Nanobody design against a DUF4404 family protein from Oceanospirillaceae

Target sequence: MPKQTLKNALSELKESIESDDLKDTTQVEDLAERIEHQLEYKDVSDWDEDLITELEQQVIEFEEQHPMISGALKSIVNALQSIGV

Starting nanobody sequence: QVQLQESGGGLVQAGGSLRLSCKASGITVSSYPMTWYRQAPGKERELVALIFRLGYTETVDSVKGRFTISRDNVQNTVYLEMNNLKPEDTAVYYCNAERRFKGLDYWGQGTQVTVSS

Structure prediction before any mutation:
């Protein structure tokens, strides 16, 4: 179930990005795509330990002007922590 | 019109090396995560290696240490360096450019790699 919670949070992020007029989504999309590839191809023990730190930086970046994106990123952080990242 | 054109495949002896190229037109390779897939006869297409827009790379465990993906933004080309090739690497190799968050997905026609024992 924790992996499904992470997949749901990634989908929420996609919807938030699609509904937002944010012009530069490169870093958020790349982080999300890296997480998706780790879900598909790696054991949790091999996942990049820096992902939570990188995600938390993006939460702060988007917090004031893009609260839907920031909220979806927090959900991803919570899901990663529940998996043990 | 977006086109991805693979080249560099061929017949090689086990232990040998090849470099595949994926030349893009109609898109800029630095604007897409670029992925190499392969498909052996009767098997599903499988991911081999990818390079993200910011330059991070991933390779699957079965080719880790043997294959390296890289990108040349000036020539608008992605490469797969394949070393210490094994018969189980025999497949058609495809280049893919996909932006999942934008619903964009482009594929090349593939290049055959055959590794003889």
């Amino acid at each position: 179930m924790p992996k499904q919670t992470l997949k749901n949070a990634l989908s929420e992020l996609k919807e938030s990005i699609e509904s937002d007029d944010l012009k530069d989504t490169t870093q958020v999309e790349d982080l999300a795509e890296r997480i998706e590839h780790q879900l598909e191809y790696k054991d949790v023990s091999d996942w990049d330990e820096d992902l939570i730190t990188e995600l938390e930086q993006q939460v702060i970046e988007f917090e004031e002007q893009h609260p839907m994106i920031s909220g979806a990123l927090k959900s991803i952080v919570n899901a990663l922590q529940s998996i043990g990242v | 019109q977006v086109q991805l054109q693979e080249s560099g495949g061929g017949l090689v002896q086990a232990g040998g090396s090849l470099r595949l190229s994926c030349k893009a037109s109609g898109i800029t390779v630095s604007s897409y995560p670029m992925t190499w897939y392969r498909q052996a006869p009767g098997k599903e297409r499988e991911l081999v290696a990818l390079i993200f827009r910011l330059g991070y790379t991933e390779t699957v465990d079965s080719v880790k240490g043997r294959f390296t993906i890289s990108r040349d933004n000036v020539q608008n080309t992605v490469y797969l360096e394949m070393n210490n090739l094994k018969p189980e690497d025999t497949a058609v190799y495809y280049c893919n450019a996909e932006r999942r968050f934008k619903g964009l997905d482009y594929w090349g026609q593939g290049t055959q790699v055959t590794v003889s024992s």

The site is a largely helical surface, with acidic residues such as Glu29, Asp30, Glu33 and Glu36 near hydrophobic Leu13, Ile17 and Ala32. The starting nanobody meets it through CDR2, CDR3 and framework residue Leu47, which rests against target Tyr41. Numbering is sequential along each chain, with no antibody scheme applied. All structures and changes in binding described here are predictions, not measurements.

Each step mutates the running best, initially the starting nanobody, and is compared with it. Mutations are always in the binder.

1. Arg53Ser, in CDR2, leaves predicted binding about the same. The arginine lies against target Thr26 and forms salt bridges with Glu29 and Asp30, whereas serine hydrogen bonds to Asp30, including through the backbone. Those bonds may offset the lost charge pairs. The starting design remains the running best.

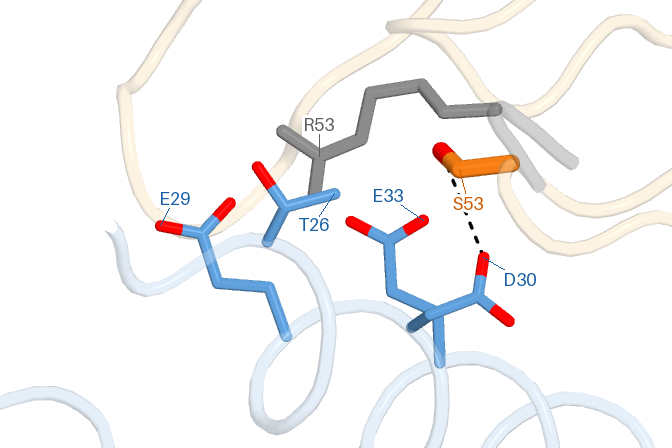
Arg53Ser near target Thr26, Glu29, Asp30 and Glu33, with the old side chain gray, the new one orange and target residues blue. These views use one predicted model apiece and draw its polar contacts as dashes; the text counts only contacts that most of the models share.

2. Arg100Lys, in CDR3, makes no real difference to the prediction. Lysine preserves both the salt bridge with target Glu36 and the backbone hydrogen bond to Lys14, so either positive side chain seems to serve. Arg100 stays.

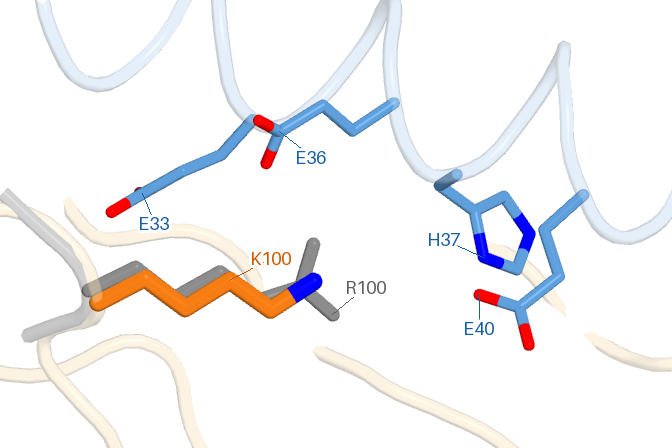
Arg100Lys near target Glu33, Glu36, His37 and Glu40.

3. Leu54Gln, in CDR2, comes out level in the prediction. Leucine touches target Thr26, Gln27 and Asp30, with a backbone hydrogen bond to Asp30; glutamine only leans on Asp30. The extra contacts apparently add little, and the mutation is not kept.

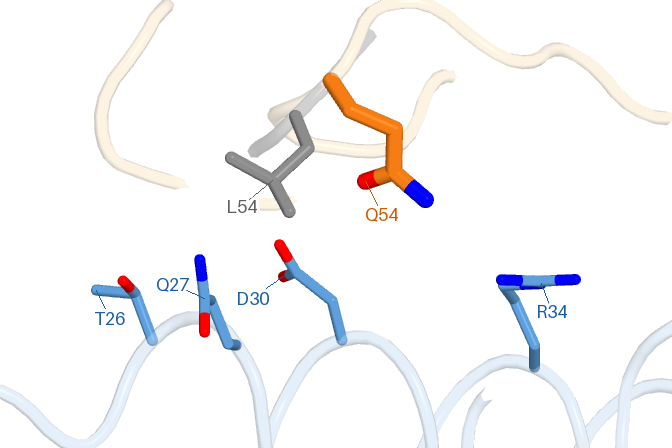
Leu54Gln near target Thr26, Gln27, Asp30 and Arg34.

4. Phe101Leu, in CDR3, is predicted to bind worse. The phenylalanine ring nestles among target Leu13, Ile17, Ala32 and the side chains of Lys14, Glu29 and Glu33. The leucine variant cannot be placed reliably on the target, so its contacts are unknown, but a smaller side chain may underfill this hollow. Phe101 stays.

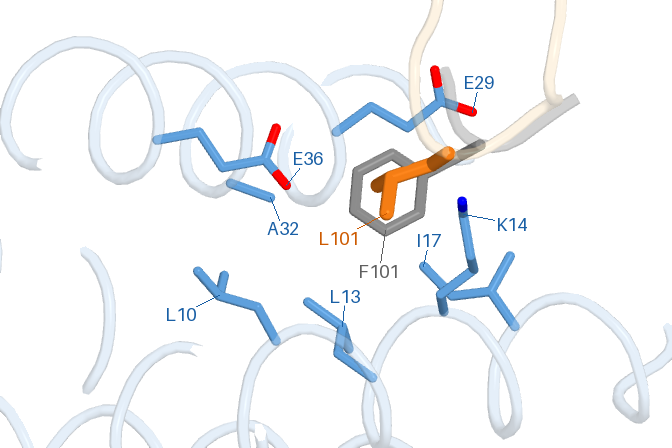
Phe101Leu near target Leu10, Leu13, Lys14, Ile17 and Ala32.

5. With Phe52Val, in CDR2, predicted binding holds steady. Phenylalanine covers target Glu33, Arg34 and His37, while valine reaches Asp30 and Glu33. Binder Pro33 also meets Glu33, and binder Arg53 loses its salt bridge to Asp30. The ring appears dispensable, though replacing it gains nothing, and the running best is unchanged.

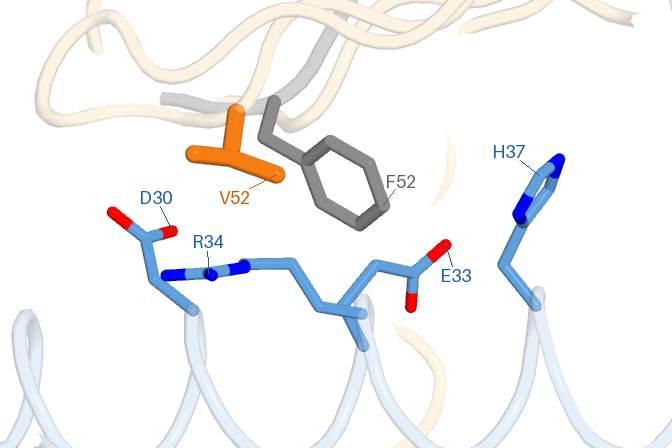
Phe52Val near target Asp30, Glu33, Arg34 and His37.

6. Arg100Phe is expected neither to help nor to hurt. The salt bridge with target Glu36 gives way to ring contacts with Leu10, Lys14, Ala32, Glu33 and Glu36, while neighboring binder Phe101 loses touch with Ala32. Nonpolar contact seems to substitute for the charge pair. The mutation is set aside.

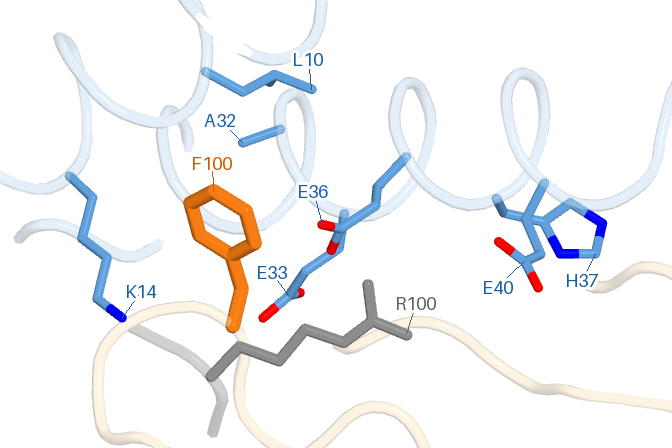
Arg100Phe near target Leu10, Lys14, Ala32, Glu33 and Glu36.

7. Tyr56Phe, in CDR2, leaves the prediction essentially where it was. Both rings lie against target Arg34, which suggests that the tyrosine hydroxyl contributes little. Tyr56 remains in the running best.

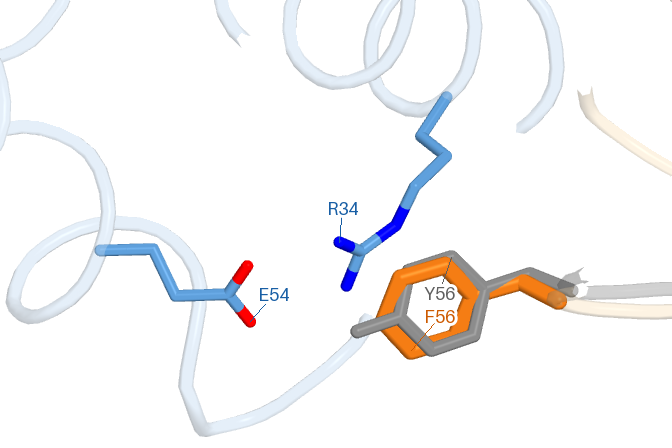
Tyr56Phe near target Arg34 and Glu54.

8. Leu54Val/Arg99Asn comes out behind in the prediction. The pair shortens a CDR2 side chain that touches target Thr26, Gln27 and Asp30, and removes the CDR3 charge that pairs with Glu29. No dependable bound arrangement emerges, and this step cannot apportion the loss between the mutations. Both are dropped.

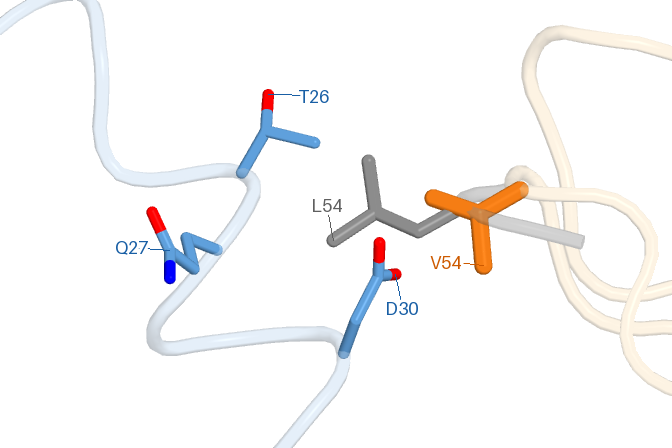
Leu54Val near target Thr26, Gln27 and Asp30.

9. Glu58Asp, in CDR2, is predicted to bind better. Aspartate keeps the salt bridge with target Lys42 and also sits against His37, forming a hydrogen bond to it. Being one carbon shorter probably places the carboxylate where it can serve both partners. The design becomes the running best, despite binder Lys64 now lying near the like charge of Lys42.

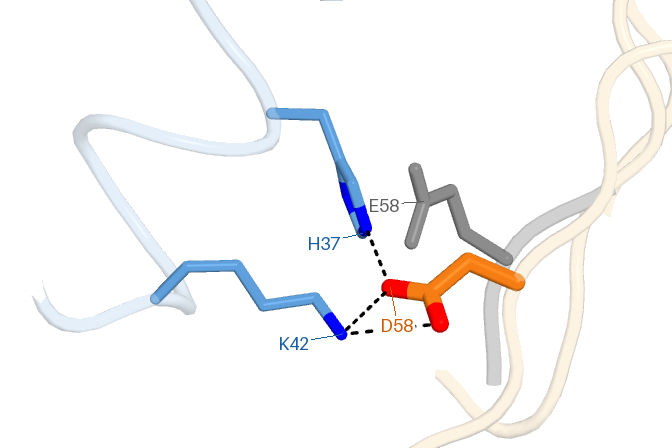
Glu58Asp near target His37 and Lys42.

10. Lys102Tyr, in CDR3, is expected to hurt. Lysine lies along target Ile17 and Glu29; tyrosine hydrogen bonds to Glu29 but leaves Ile17. Losing that hydrophobic contact, along with a positive charge beside an acidic surface, may outweigh the new bond. It is not carried forward.

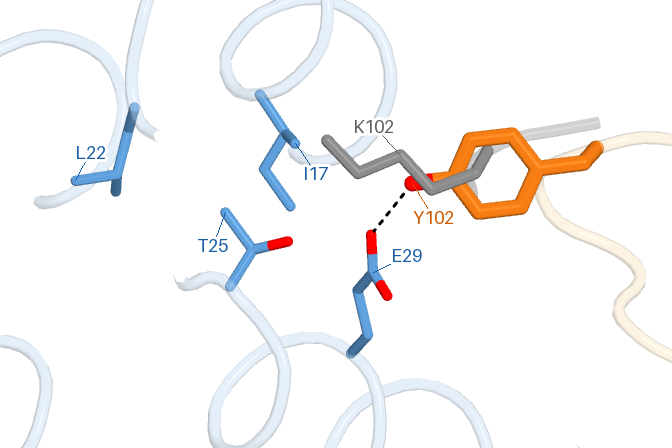
Lys102Tyr near target Ile17, Leu22, Thr25 and Glu29.

11. Tyr56Asn/Asp58Lys falls behind in the prediction. Asparagine only grazes target Arg34 and Asp48, both of which the tyrosine contacts in the running best. Lysine gives up the bonds to His37 and Lys42 and merely brushes Gln38 and Asp46. Reversing the charge near Lys42 is a plausible cause, but neither mutation is tested alone. Both are discarded.

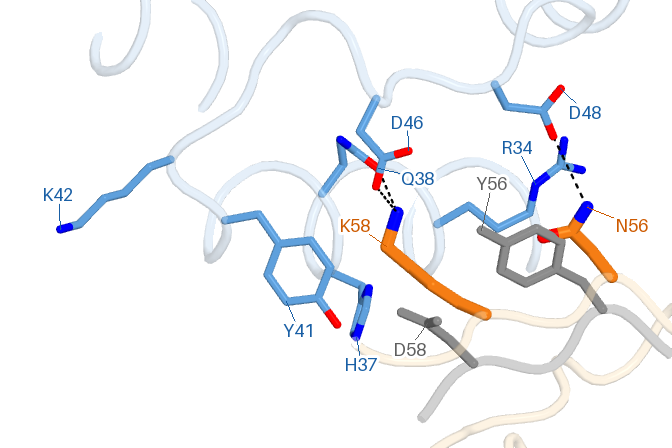
Tyr56Asn/Asp58Lys near target Arg34, His37, Gln38, Lys42, Asp46 and Asp48.

12. For Phe101Ser, the prediction is worse binding. The ring's contacts with target Leu13, Lys14, Glu29, Ala32, Glu33 and Glu36 vanish, and serine makes no lasting contact of its own. Together with step 4, this suggests that the hollow needs a large hydrophobic side chain. Phe101 is retained.

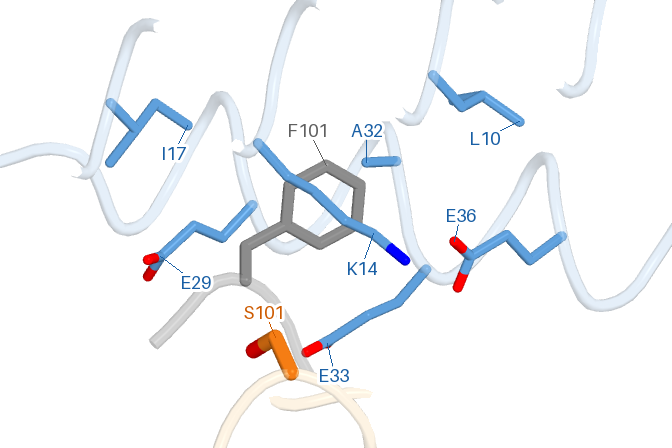
Phe101Ser near target Lys14, Ile17, Glu29, Ala32, Glu33 and Glu36.

13. Tyr56Gly comes out about even in the prediction. Glycine has no side chain to replace the ring's contacts with target Arg34 and Asp48, and binder Arg53 also loosens its hold on Asp30. The tolerance suggests that the tyrosine contributes little overall. The running best stands.

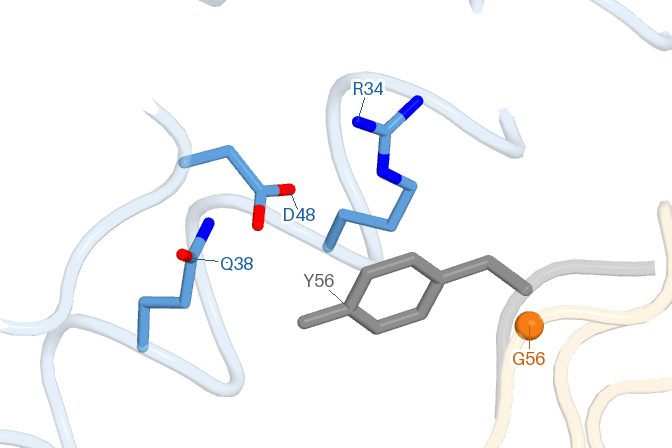
Tyr56Gly near target Arg34, Gln38 and Asp48.

14. Arg53Gln/Lys102Arg comes out far ahead in the prediction. Gln53 gives up the salt bridges with target Glu29 and Asp30, stays against Thr26 and Asp30, and hydrogen bonds to Glu33. Arg102 keeps the Ile17 contact and adds a salt bridge with Glu29, plus hydrogen bonds to Thr25 and the Leu22 backbone. Arginine's branched tip can engage several partners at once and may take over Glu29 from position 53, but neither mutation can be credited separately. Both enter the running best.

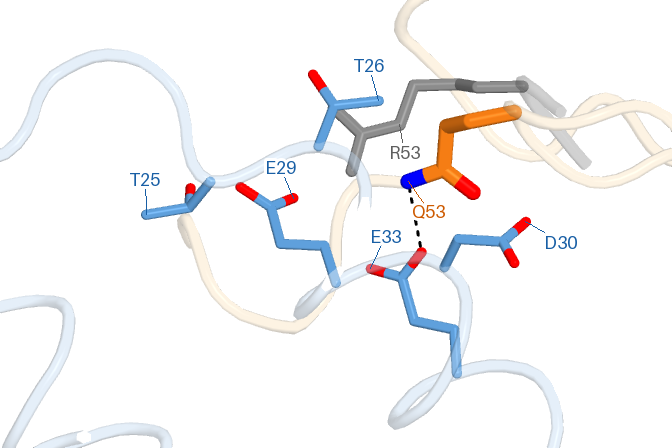
Arg53Gln near target Thr25, Thr26, Glu29, Asp30 and Glu33.

15. Gly103Asp, in CDR3, is expected to help. Glycine makes no consistent contact, whereas aspartate forms a salt bridge with target Lys14; binder Arg100 also gains one with Glu40. These charge pairs seem to outweigh the aspartate's closeness to negative Glu18. This is the new running best.

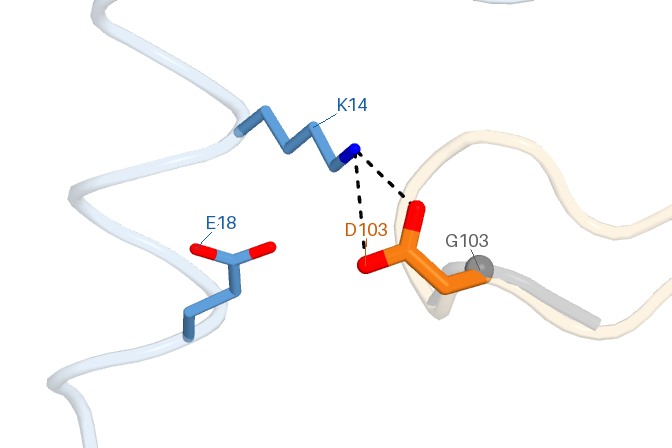
Gly103Asp near target Lys14 and Glu18.

16. Arg99Asn, this time alone, is predicted to bind far worse. The salt bridge with target Glu29 becomes a hydrogen bond from a neutral side chain, and binder Phe101 loses contact with Glu36. Glu29 appears to need a positive partner here even with Arg102 present, and the same loss may have contributed in step 8. Arg99 stays.

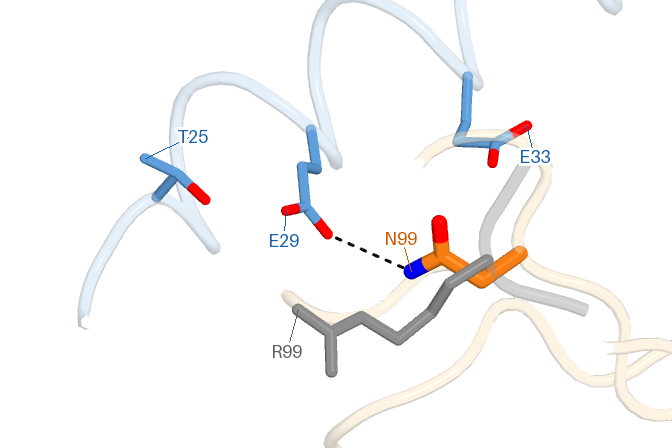
Arg99Asn near target Thr25, Glu29 and Glu33.

17. Tyr56Gln comes out ahead in the prediction. Where tyrosine simply rests on target Arg34, glutamine keeps that contact and hydrogen bonds to both Arg34 and Asp48. An amide can accept from one and donate to the other, which phenylalanine and glycine cannot; the asparagine of step 11 may have been too short. Gln56 joins the running best.

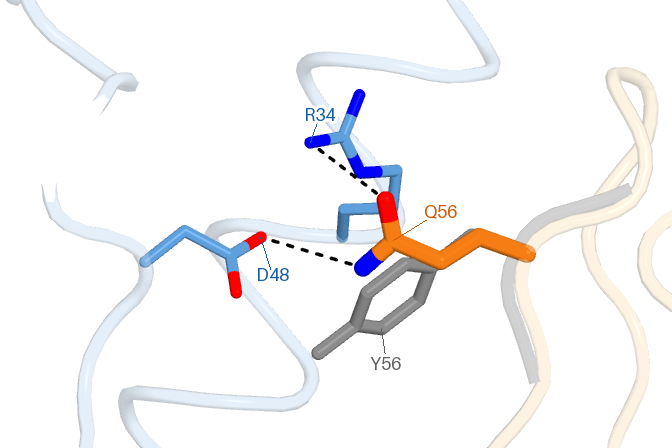
Tyr56Gln near target Arg34 and Asp48.

18. Leu50Tyr, in CDR2, is expected to hurt. Both side chains sit against target His37, so the larger ring gains no new partner, and the contacts do not explain the loss. Leu50 is kept.

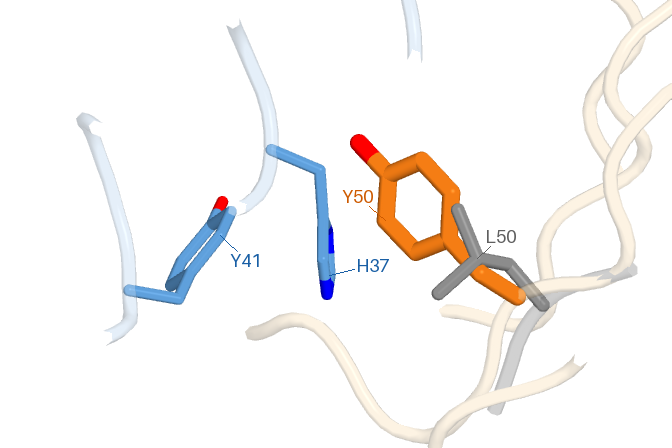
Leu50Tyr near target His37 and Tyr41.

19. Phe52Trp lands far behind in the prediction. Phenylalanine fits against target Glu33, Arg34 and His37, but the tryptophan variant yields no trustworthy model of the complex. Since the smaller valine is tolerated in step 5, excess bulk is a likely explanation. The mutation is rejected.

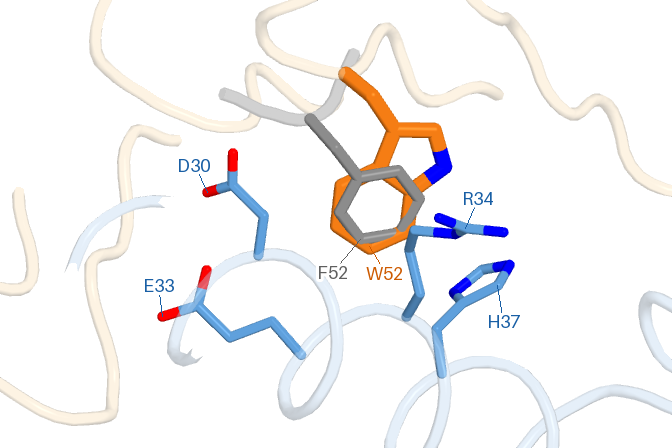
Phe52Trp near target Asp30, Glu33, Arg34 and His37.

The best design overall comes from step 17 and carries Arg53Gln/Tyr56Gln/Glu58Asp/Lys102Arg/Gly103Asp. It is predicted to bind far better than the starting nanobody, and its interface is modelled with confidence.

Final nanobody sequence: QVQLQESGGGLVQAGGSLRLSCKASGITVSSYPMTWYRQAPGKERELVALIFQLGQTDTVDSVKGRFTISRDNVQNTVYLEMNNLKPEDTAVYYCNAERRFRDLDYWGQGTQVTVSS

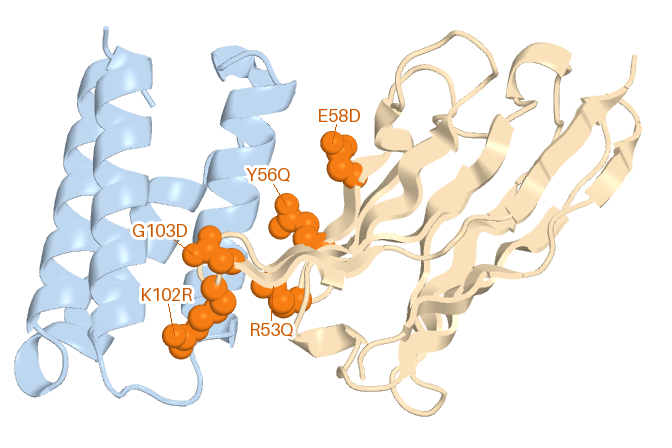
The whole final complex, with the target pale blue, the binder pale orange and the side chains that differ from the start as orange spheres.

For this target, the predictions favor a CDR3 that combines a large hydrophobic anchor with matched charges. Binder Phe101 fills the hollow around target Leu13, Ile17 and Ala32, Arg99 pairs with Glu29, and Asp103 pairs with Lys14. Arg102, favored in combination with Gln53, links Ile17, Thr25 and Glu29. Position 100 is more permissive, accepting arginine, lysine or phenylalanine.

In CDR2, the predictions favor polar side chains with the appropriate reach: a short acid at binder position 58 for target His37 and Lys42, and glutamine at 56 to bridge Arg34 and Asp48. Position 53 need not be charged, and 54 tolerates glutamine. The changes to avoid are shrinking Phe101, neutralizing Arg99, placing tyrosine at 102, and enlarging Leu50 or Phe52 beside target His37. A positive charge at 58 is also suspect, though it is tested only as part of a pair.